Biochemist: What surface of the target does this nanobody cover?

Structural biologist: Mostly beta strands, with neighbouring loops and a bit of helix, on a DUF503 domain-containing protein from Bacillota. All structures and effects here are computed predictions, and none has been confirmed by experiment.

Biochemist: The target sequence is: MIIGICRIEIFLPNSQSLKEKRRVLKSLIQKLRQKFNISIAEIENQDKWQKTTLAIVCVSSSSRFVNKVIEQILNEIEKFNDGHVINYDIEII

The starting nanobody, numbered sequentially rather than by an antibody scheme, is: QVQLQESGGGLVQPGGSLRLSCAASGRILGILMASWFRQAPGKEREFVAVALKRGGSTFYADSVQGRFTVSRDDAKNTVYLQMNSLKPEDTAVYYCAIDVPRREGGSAEYWGQGTQVTVSA

In silico complex, binder last:
Amino acid sequence: MIIGICRIEIFLPNSQSLKEKRRVLKSLIQKLRQKFNISIAEIENQDKWQKTTLAIVCVSSSSRFVNKVIEQILNEIEKFNDGHVINYDIEII
Amino acid sequence: QVQLQESGGGLVQPGGSLRLSCAASGRILGILMASWFRQAPGKEREFVAVALKRGGSTFYADSVQGRFTVSRDDAKNTVYLQMNSLKPEDTAVYYCAIDVPRREGGSAEYWGQGTQVTVSA
């Protein structure tokens, strides 16, 4: 059993309120859940208008598959017009 | 520990220019994100500009787009804000903030003390 944990920090250039941020995050999270079999939530920076930290968890029998899924998620975030990756960390258990 | 040294503020006439600098001292693993904010008296602090390390992207508030340019010199751990075509509405205390990687993962955010910019005849 392989568990992938990804922590992603995202800058939200067009967000000018917590309301706008939550709308943007809801859209991003929904898109990622539709494409990937993952658990995802905002875990830090809930009080920031233009910054968020998402945690993503996936499970597989293969570490290669976990790494591939995380790479695809990062690419989807970069395609997302309202968000840009600041930094990320990956842990595989 | 990380300390930020801001400089370059002052008094300038409308239409003038200033360049703000923000130098990070201490041992850091790099600057993931460098941001400028400003706060006028009686107003909330507002976003001005940001420079990301990843992808080299920059973003600006609508009120400064086309007039201000953020840049960074990673070798010197220094961030700049070039402010052109200054208006009285730009009068504020300008703050630098940086996000740096932590050894244990994630990032830490540091803020400067602020530098006053005053635009008046």

Each candidate is compared with the working design, the best so far, and the swaps are always in the binder. What about tryptophan in place of Met33, with glutamate in place of Ser107?

Structural biologist: Met33, in CDR1, rests against the target's Phe11 and Ile86, while Ser107, in CDR3, hydrogen-bonds to its Glu9. The candidate ranks far worse, with no reliable binding arrangement predicted. Tryptophan may be too bulky, and glutamate may repel Glu9.

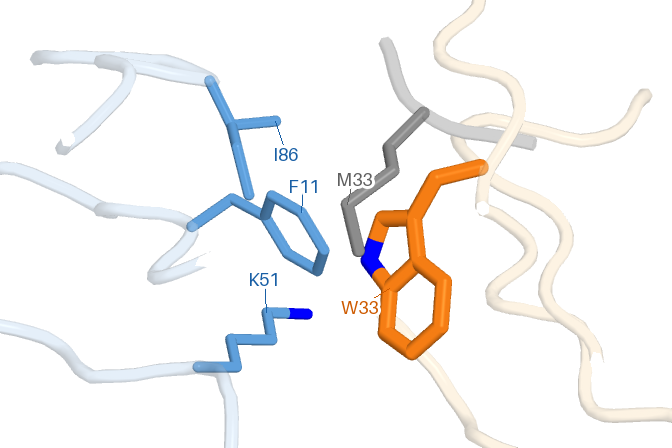
Tryptophan in place of Met33 near Phe11, Lys51 and Ile86, with the old side chain gray, the new one orange and target residues blue. Here and below, any dashes link polar atoms that lie close in one sampled model; the description keeps to bonds found in a majority of the models.

Biochemist: And isoleucine in place of Val50, with proline in place of Arg54?

Structural biologist: Both are in CDR2. Val50 touches the target's Phe11; Arg54 forms a salt bridge with its Glu78 and leans on Val85. The predicted effect is strongly negative, and the nanobody's placement becomes uncertain. Proline cannot keep that bridge and may distort the loop, though isoleucine could contribute too.

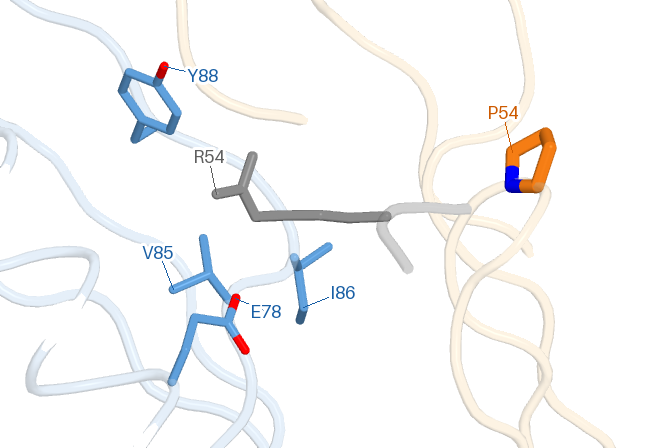
Proline in place of Arg54, overlaid on the earlier pose beside the target's Glu78, Val85, Ile86 and Tyr88.

Biochemist: What about isoleucine in place of Phe59, and tyrosine in place of Glu109?

Structural biologist: Phe59, in CDR2, lies against the target's Phe11, Pro13 and His84, and Glu109, in CDR3, pairs with its Lys48. This ranks much worse, without a dependable docking. Losing either the broad aromatic face or the charge pair might explain it.

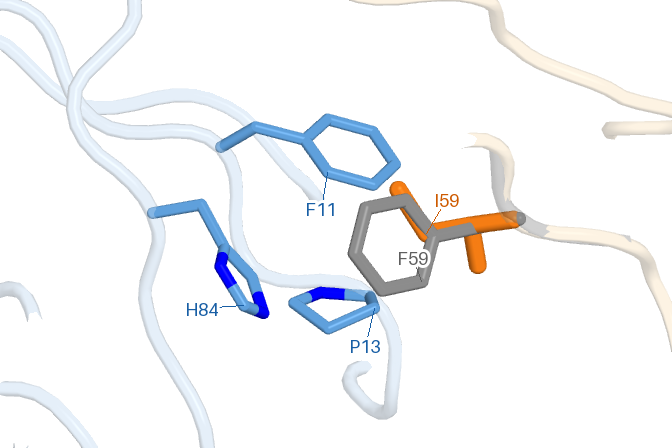
Isoleucine in place of Phe59, overlaid on the earlier pose beside the target's Phe11, Pro13 and His84.

Biochemist: Suppose we have glutamate in place of Gly106 and isoleucine in place of Ser107.

Structural biologist: In CDR3, Gly106's backbone hydrogen-bonds to the target's Asp89, and Ser107 bonds to its Glu9. The effect is predicted to be heavily negative, leaving no trustworthy complex. Plausibly, an added acid sits badly near those acidic residues; isoleucine also removes serine's hydroxyl.

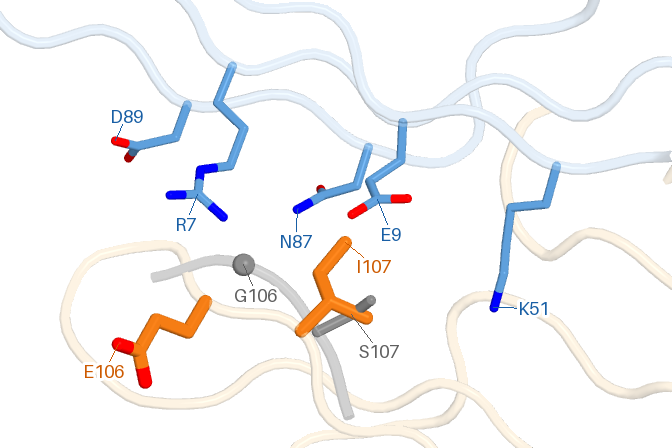
Glutamate in place of Gly106 and isoleucine in place of Ser107, near the target's Arg7, Glu9, Asn87 and Asp89.

Biochemist: How about tyrosine in place of Met33, with glutamate in place of Gly105?

Structural biologist: Met33 meets the target's Phe11 and Ile86, while Gly105, in CDR3, only grazes its Asp89. The pair ranks far worse, and no convincing fit emerges. As with tryptophan, a rigid ring may not suit methionine's space, or the new acid may repel Asp89.

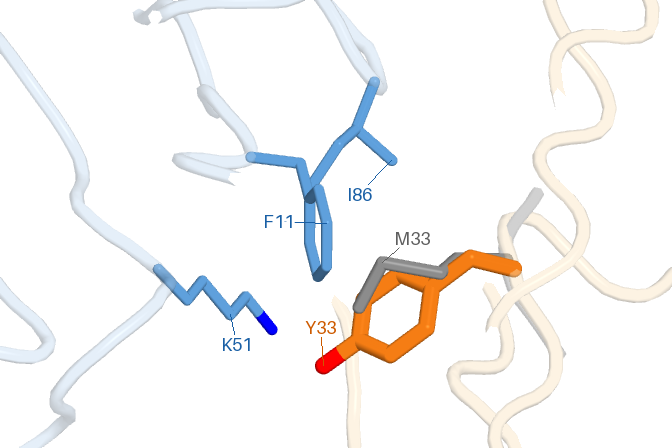
Tyrosine in place of Met33, near the target's Phe11, Lys51 and Ile86.

Biochemist: And arginine in place of Glu104, with methionine in place of Ser107?

Structural biologist: Glu104, in CDR3, has no consistent partner, and Ser107 has its bond to the target's Glu9. This candidate ranks better and becomes the working design. Met107 lies along Glu9 and reaches the target's Ile86, while Arg104 brushes its Arg7. The binder's Arg102 also gains a salt bridge to the target's Glu44. The added nonpolar contact probably helps, though the swaps share the credit.

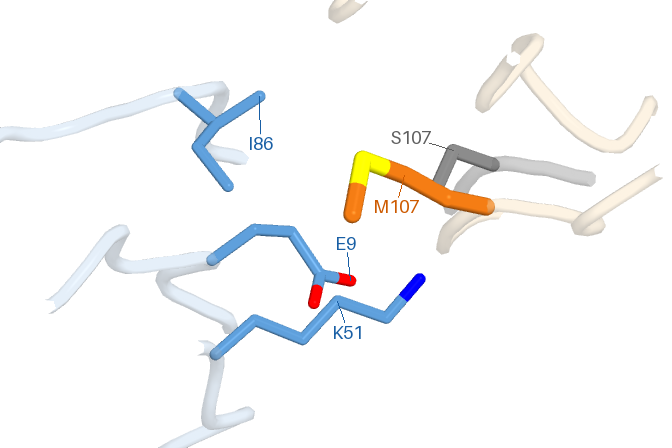
Methionine in place of Ser107, near the target's Glu9, Lys51 and Ile86.

Biochemist: From there, what about asparagine in place of Arg104 and isoleucine in place of Met107?

Structural biologist: Arg104 only skims the target's Arg7, whereas Met107 spans its Glu9 and Ile86. The predicted effect is negative. Asn104 finds no lasting partner, and Ile107 keeps Glu9 but loses Ile86, suggesting that a shorter, branched chain lacks the reach.

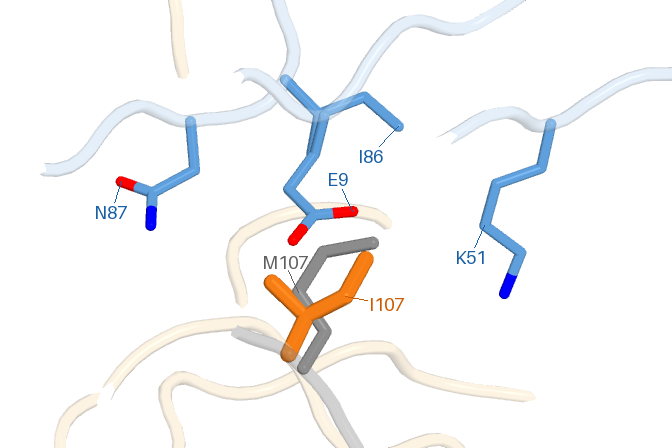
Isoleucine in place of Met107, near the target's Glu9, Lys51, Ile86 and Asn87.

Biochemist: What about serine in place of Arg54, with leucine in place of Met107?

Structural biologist: Arg54 bridges to the target's Glu78 and here touches Val85 and Tyr88; Met107 covers its Glu9 and Ile86. The result ranks far worse. Ser54 retains just a faint contact with Val85, and Leu107 misses Ile86. Both replacements seem too short, and the lost salt bridge may add to the cost.

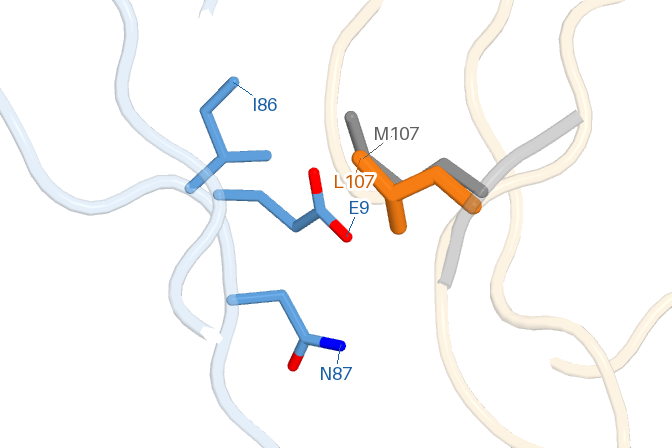
Leucine in place of Met107, near the target's Glu9, Ile86 and Asn87.

Biochemist: Take lysine in place of Ser57 and threonine in place of Ala108.

Structural biologist: Neither Ser57, in CDR2, nor Ala108, in CDR3, makes regular contact with the target. The predicted effect is positive, so both swaps join the working design. Lys57 forms a salt bridge with the target's Glu78 and a hydrogen bond to its His84. Thr108 remains unengaged, making the long, positive lysine the likelier contributor.

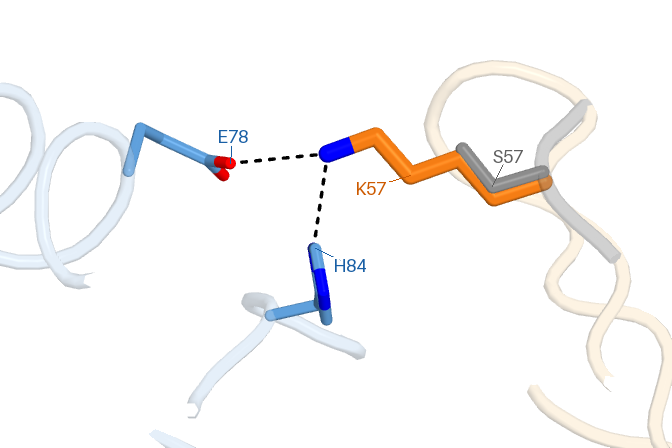
Lysine in place of Ser57, near the target's Glu78 and His84.

Biochemist: And glutamine in place of Lys57, with glutamate in place of Asp99?

Structural biologist: Lys57 has those links to the target's Glu78 and His84, and Asp99, in CDR3, pairs with its Lys51. That ranks worse. Gln57 keeps the hydrogen bond but not the salt bridge. Glu99 still pairs with Lys51, yet the binder's Glu109 loses the target's Lys48. Either missing charge pair could be responsible.

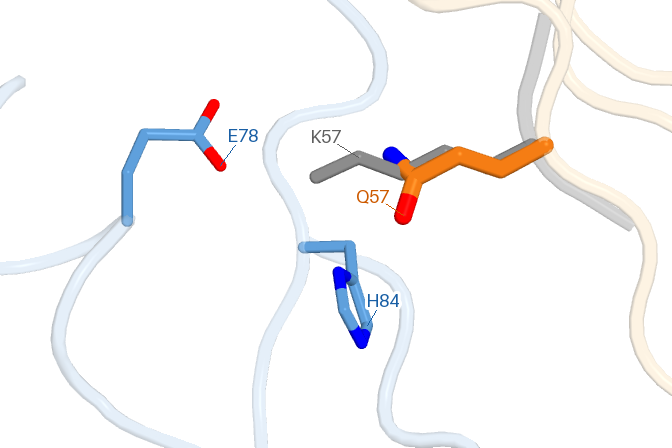
Glutamine in place of Lys57, near the target's Glu78 and His84.

Biochemist: How does methionine in place of Val50 fare, with phenylalanine in place of Arg54?

Structural biologist: Val50 adjoins the target's Phe11, and Arg54 pairs with its Glu78 while touching Val85 and Ile86. It ranks much worse, and the prediction settles on no clear placement. Phenylalanine offers bulk without the charge that Glu78 seems to favor, and methionine may crowd Phe11.

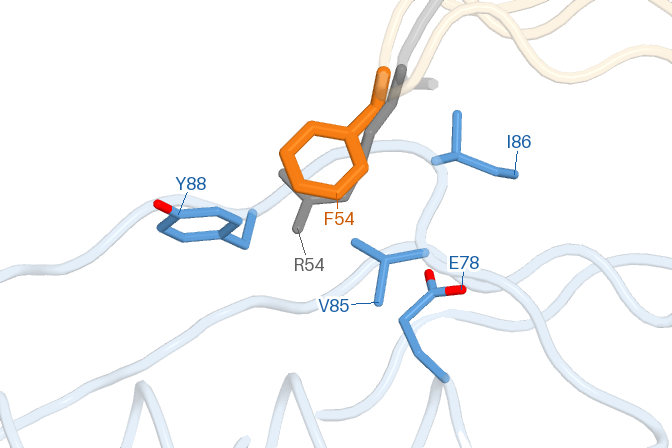
Phenylalanine in place of Arg54, near the target's Glu78, Val85, Ile86 and Tyr88.

Biochemist: What about phenylalanine in place of Leu32, with glutamate in place of Asp99?

Structural biologist: Leu32, in CDR1, sits against the target's Asn87, and Asp99 bridges to its Lys51. The predicted effect is sharply negative. Both contacts survive, with Glu99 also pressing against Lys51, but the binder's Arg102 loses the target's Glu44. The longer acid might displace CDR3, since both candidates carrying it lose a bridge elsewhere in that loop.

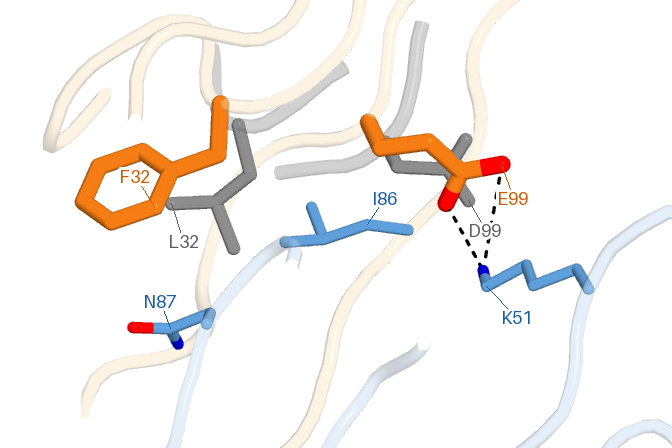
Phenylalanine in place of Leu32 and glutamate in place of Asp99, near the target's Lys51, Ile86 and Asn87.

Biochemist: Suppose it is isoleucine in place of Leu32, and proline in place of Arg102.

Structural biologist: Leu32 touches the target's Asn87; Arg102, in CDR3, pairs with its Glu44, despite lying near the positive Arg7. This ranks far worse. Ile32 keeps Asn87 and adds Ile86, but Pro102 has no stable contact, and the binder's Gly106 loses its backbone bond to the target's Asp89. Proline probably costs both a charge pair and the loop's shape.

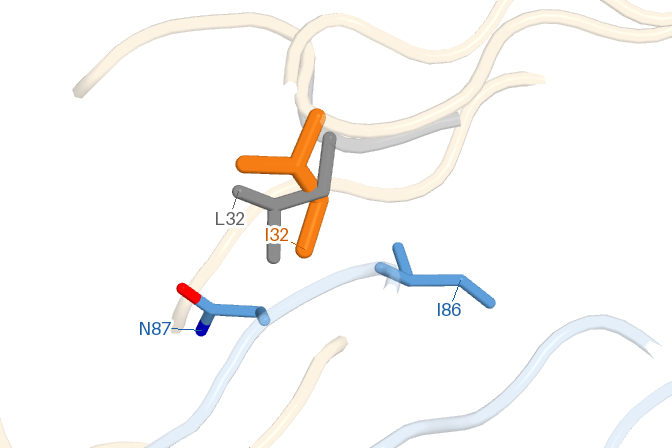
Isoleucine in place of Leu32, near the target's Ile86 and Asn87.

Biochemist: And threonine in place of Val50, with leucine in place of Gly106?

Structural biologist: Val50 contacts the target's Phe11, and Gly106 makes that backbone bond to its Asp89. The candidate ranks better, and both swaps are carried forward. Thr50, shaped like valine, keeps Phe11. Leu106 trades the Asp89 bond for packing against the target's Arg7. The binder's Arg104 now also lies against Arg7, despite their like charges, while Arg102 is no longer close to it, and Gly105's backbone bonds to the target's Asn87. CDR3 seems to settle more snugly, though threonine may contribute.

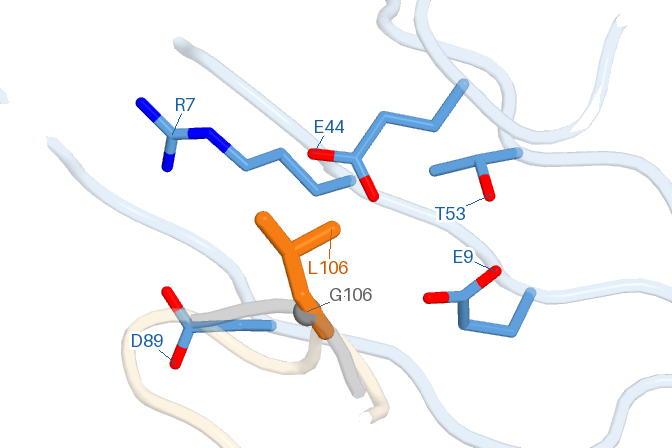
Leucine in place of Gly106, near the target's Arg7, Glu9, Glu44, Thr53 and Asp89.

Biochemist: What about valine in place of Thr50, with serine in place of Met107?

Structural biologist: Thr50 touches the target's Phe11. Met107 rests on its Glu9 and Ile86, and now bonds to Glu9 through the backbone. The predicted effect is strongly negative. Val50 keeps Phe11 and Ser107 hydrogen-bonds to Glu9, but the Ile86 contact goes. The binder's Gly105 also loses the target's Asn87, and Glu109 loses a bridge to its Lys51. Methionine may be bracing the loop.

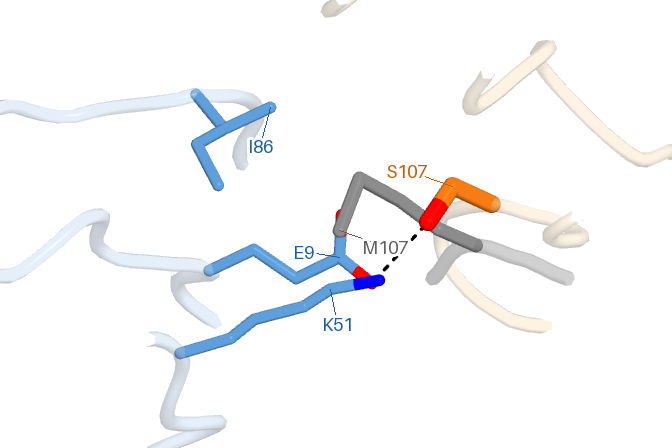
Serine in place of Met107, near the target's Glu9, Lys51 and Ile86.

Biochemist: And proline in place of Arg103, with serine in place of Met107?

Structural biologist: Arg103, in CDR3, has no persistent partner, while Met107 holds the target's Glu9 and Ile86. This ranks far worse. Pro103 stays unengaged, and Ser107 bonds to Glu9 without reaching Ile86. The binder's Leu106 gains the target's Glu9 and Tyr88, but Arg102 loses Glu44 and Arg104 leaves Arg7. Serine is common to this candidate and the previous one, which implicates losing methionine, although proline may also reshape the loop.

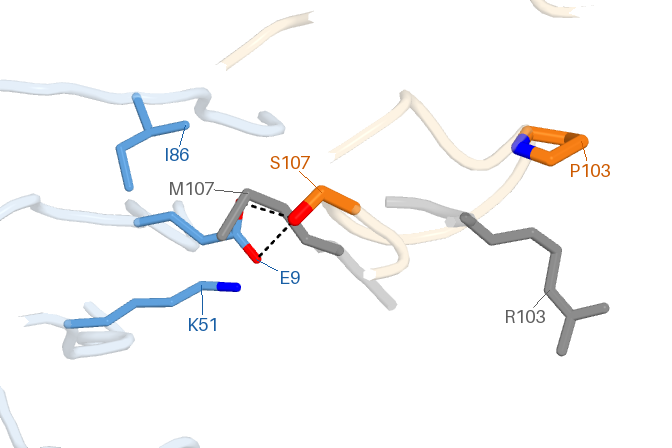
Proline in place of Arg103 and serine in place of Met107, with the target's Glu9, Lys51 and Ile86.

Biochemist: Which design comes out best overall?

Structural biologist: The one carrying Thr50, Lys57, Arg104, Leu106, Met107 and Thr108. It ranks far better than the start, with a confidently predicted interface.

Its sequence is: QVQLQESGGGLVQPGGSLRLSCAASGRILGILMASWFRQAPGKEREFVATALKRGGKTFYADSVQGRFTVSRDDAKNTVYLQMNSLKPEDTAVYYCAIDVPRRRGLMTEYWGQGTQVTVSA

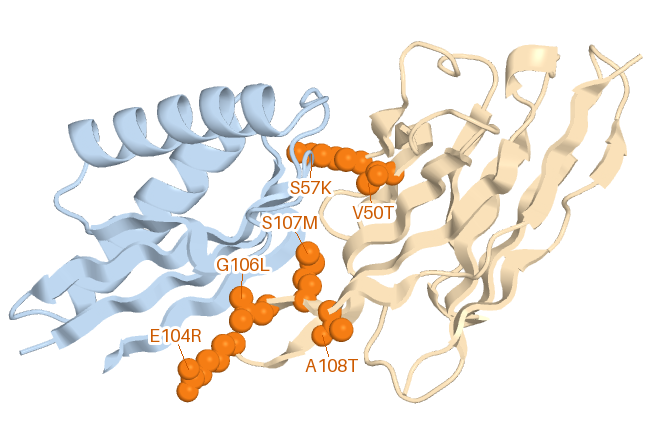
The final complex, with the target pale blue, the binder pale orange and side chains differing from the start as orange spheres.

Biochemist: So what does this target want from a binder?

Structural biologist: The predictions favor a largely nonpolar cluster around the target's Phe11, supplied by the binder's Met33, Phe47, Thr50, Leu52 and Phe59, with Leu32 against the target's Asn87. In CDR3, they favor a long, unbranched Met107 reaching the target's Ile86, and Leu106 against its Arg7. Complementary charges surround these: the binder's Arg54 and Lys57 for Glu78, Arg102 for Glu44, Asp99 for Lys51, and Glu109 for Lys48 and Lys51.

Because the swaps come in pairs, individual effects remain inferences. Still, the predictions argue against large rings at binder position 33, larger side chains at 50, a longer acid at 99, acids at 105 to 107, shorter side chains at 107, prolines in these loops, and giving up the positive charges facing the target's Glu78 and Glu44.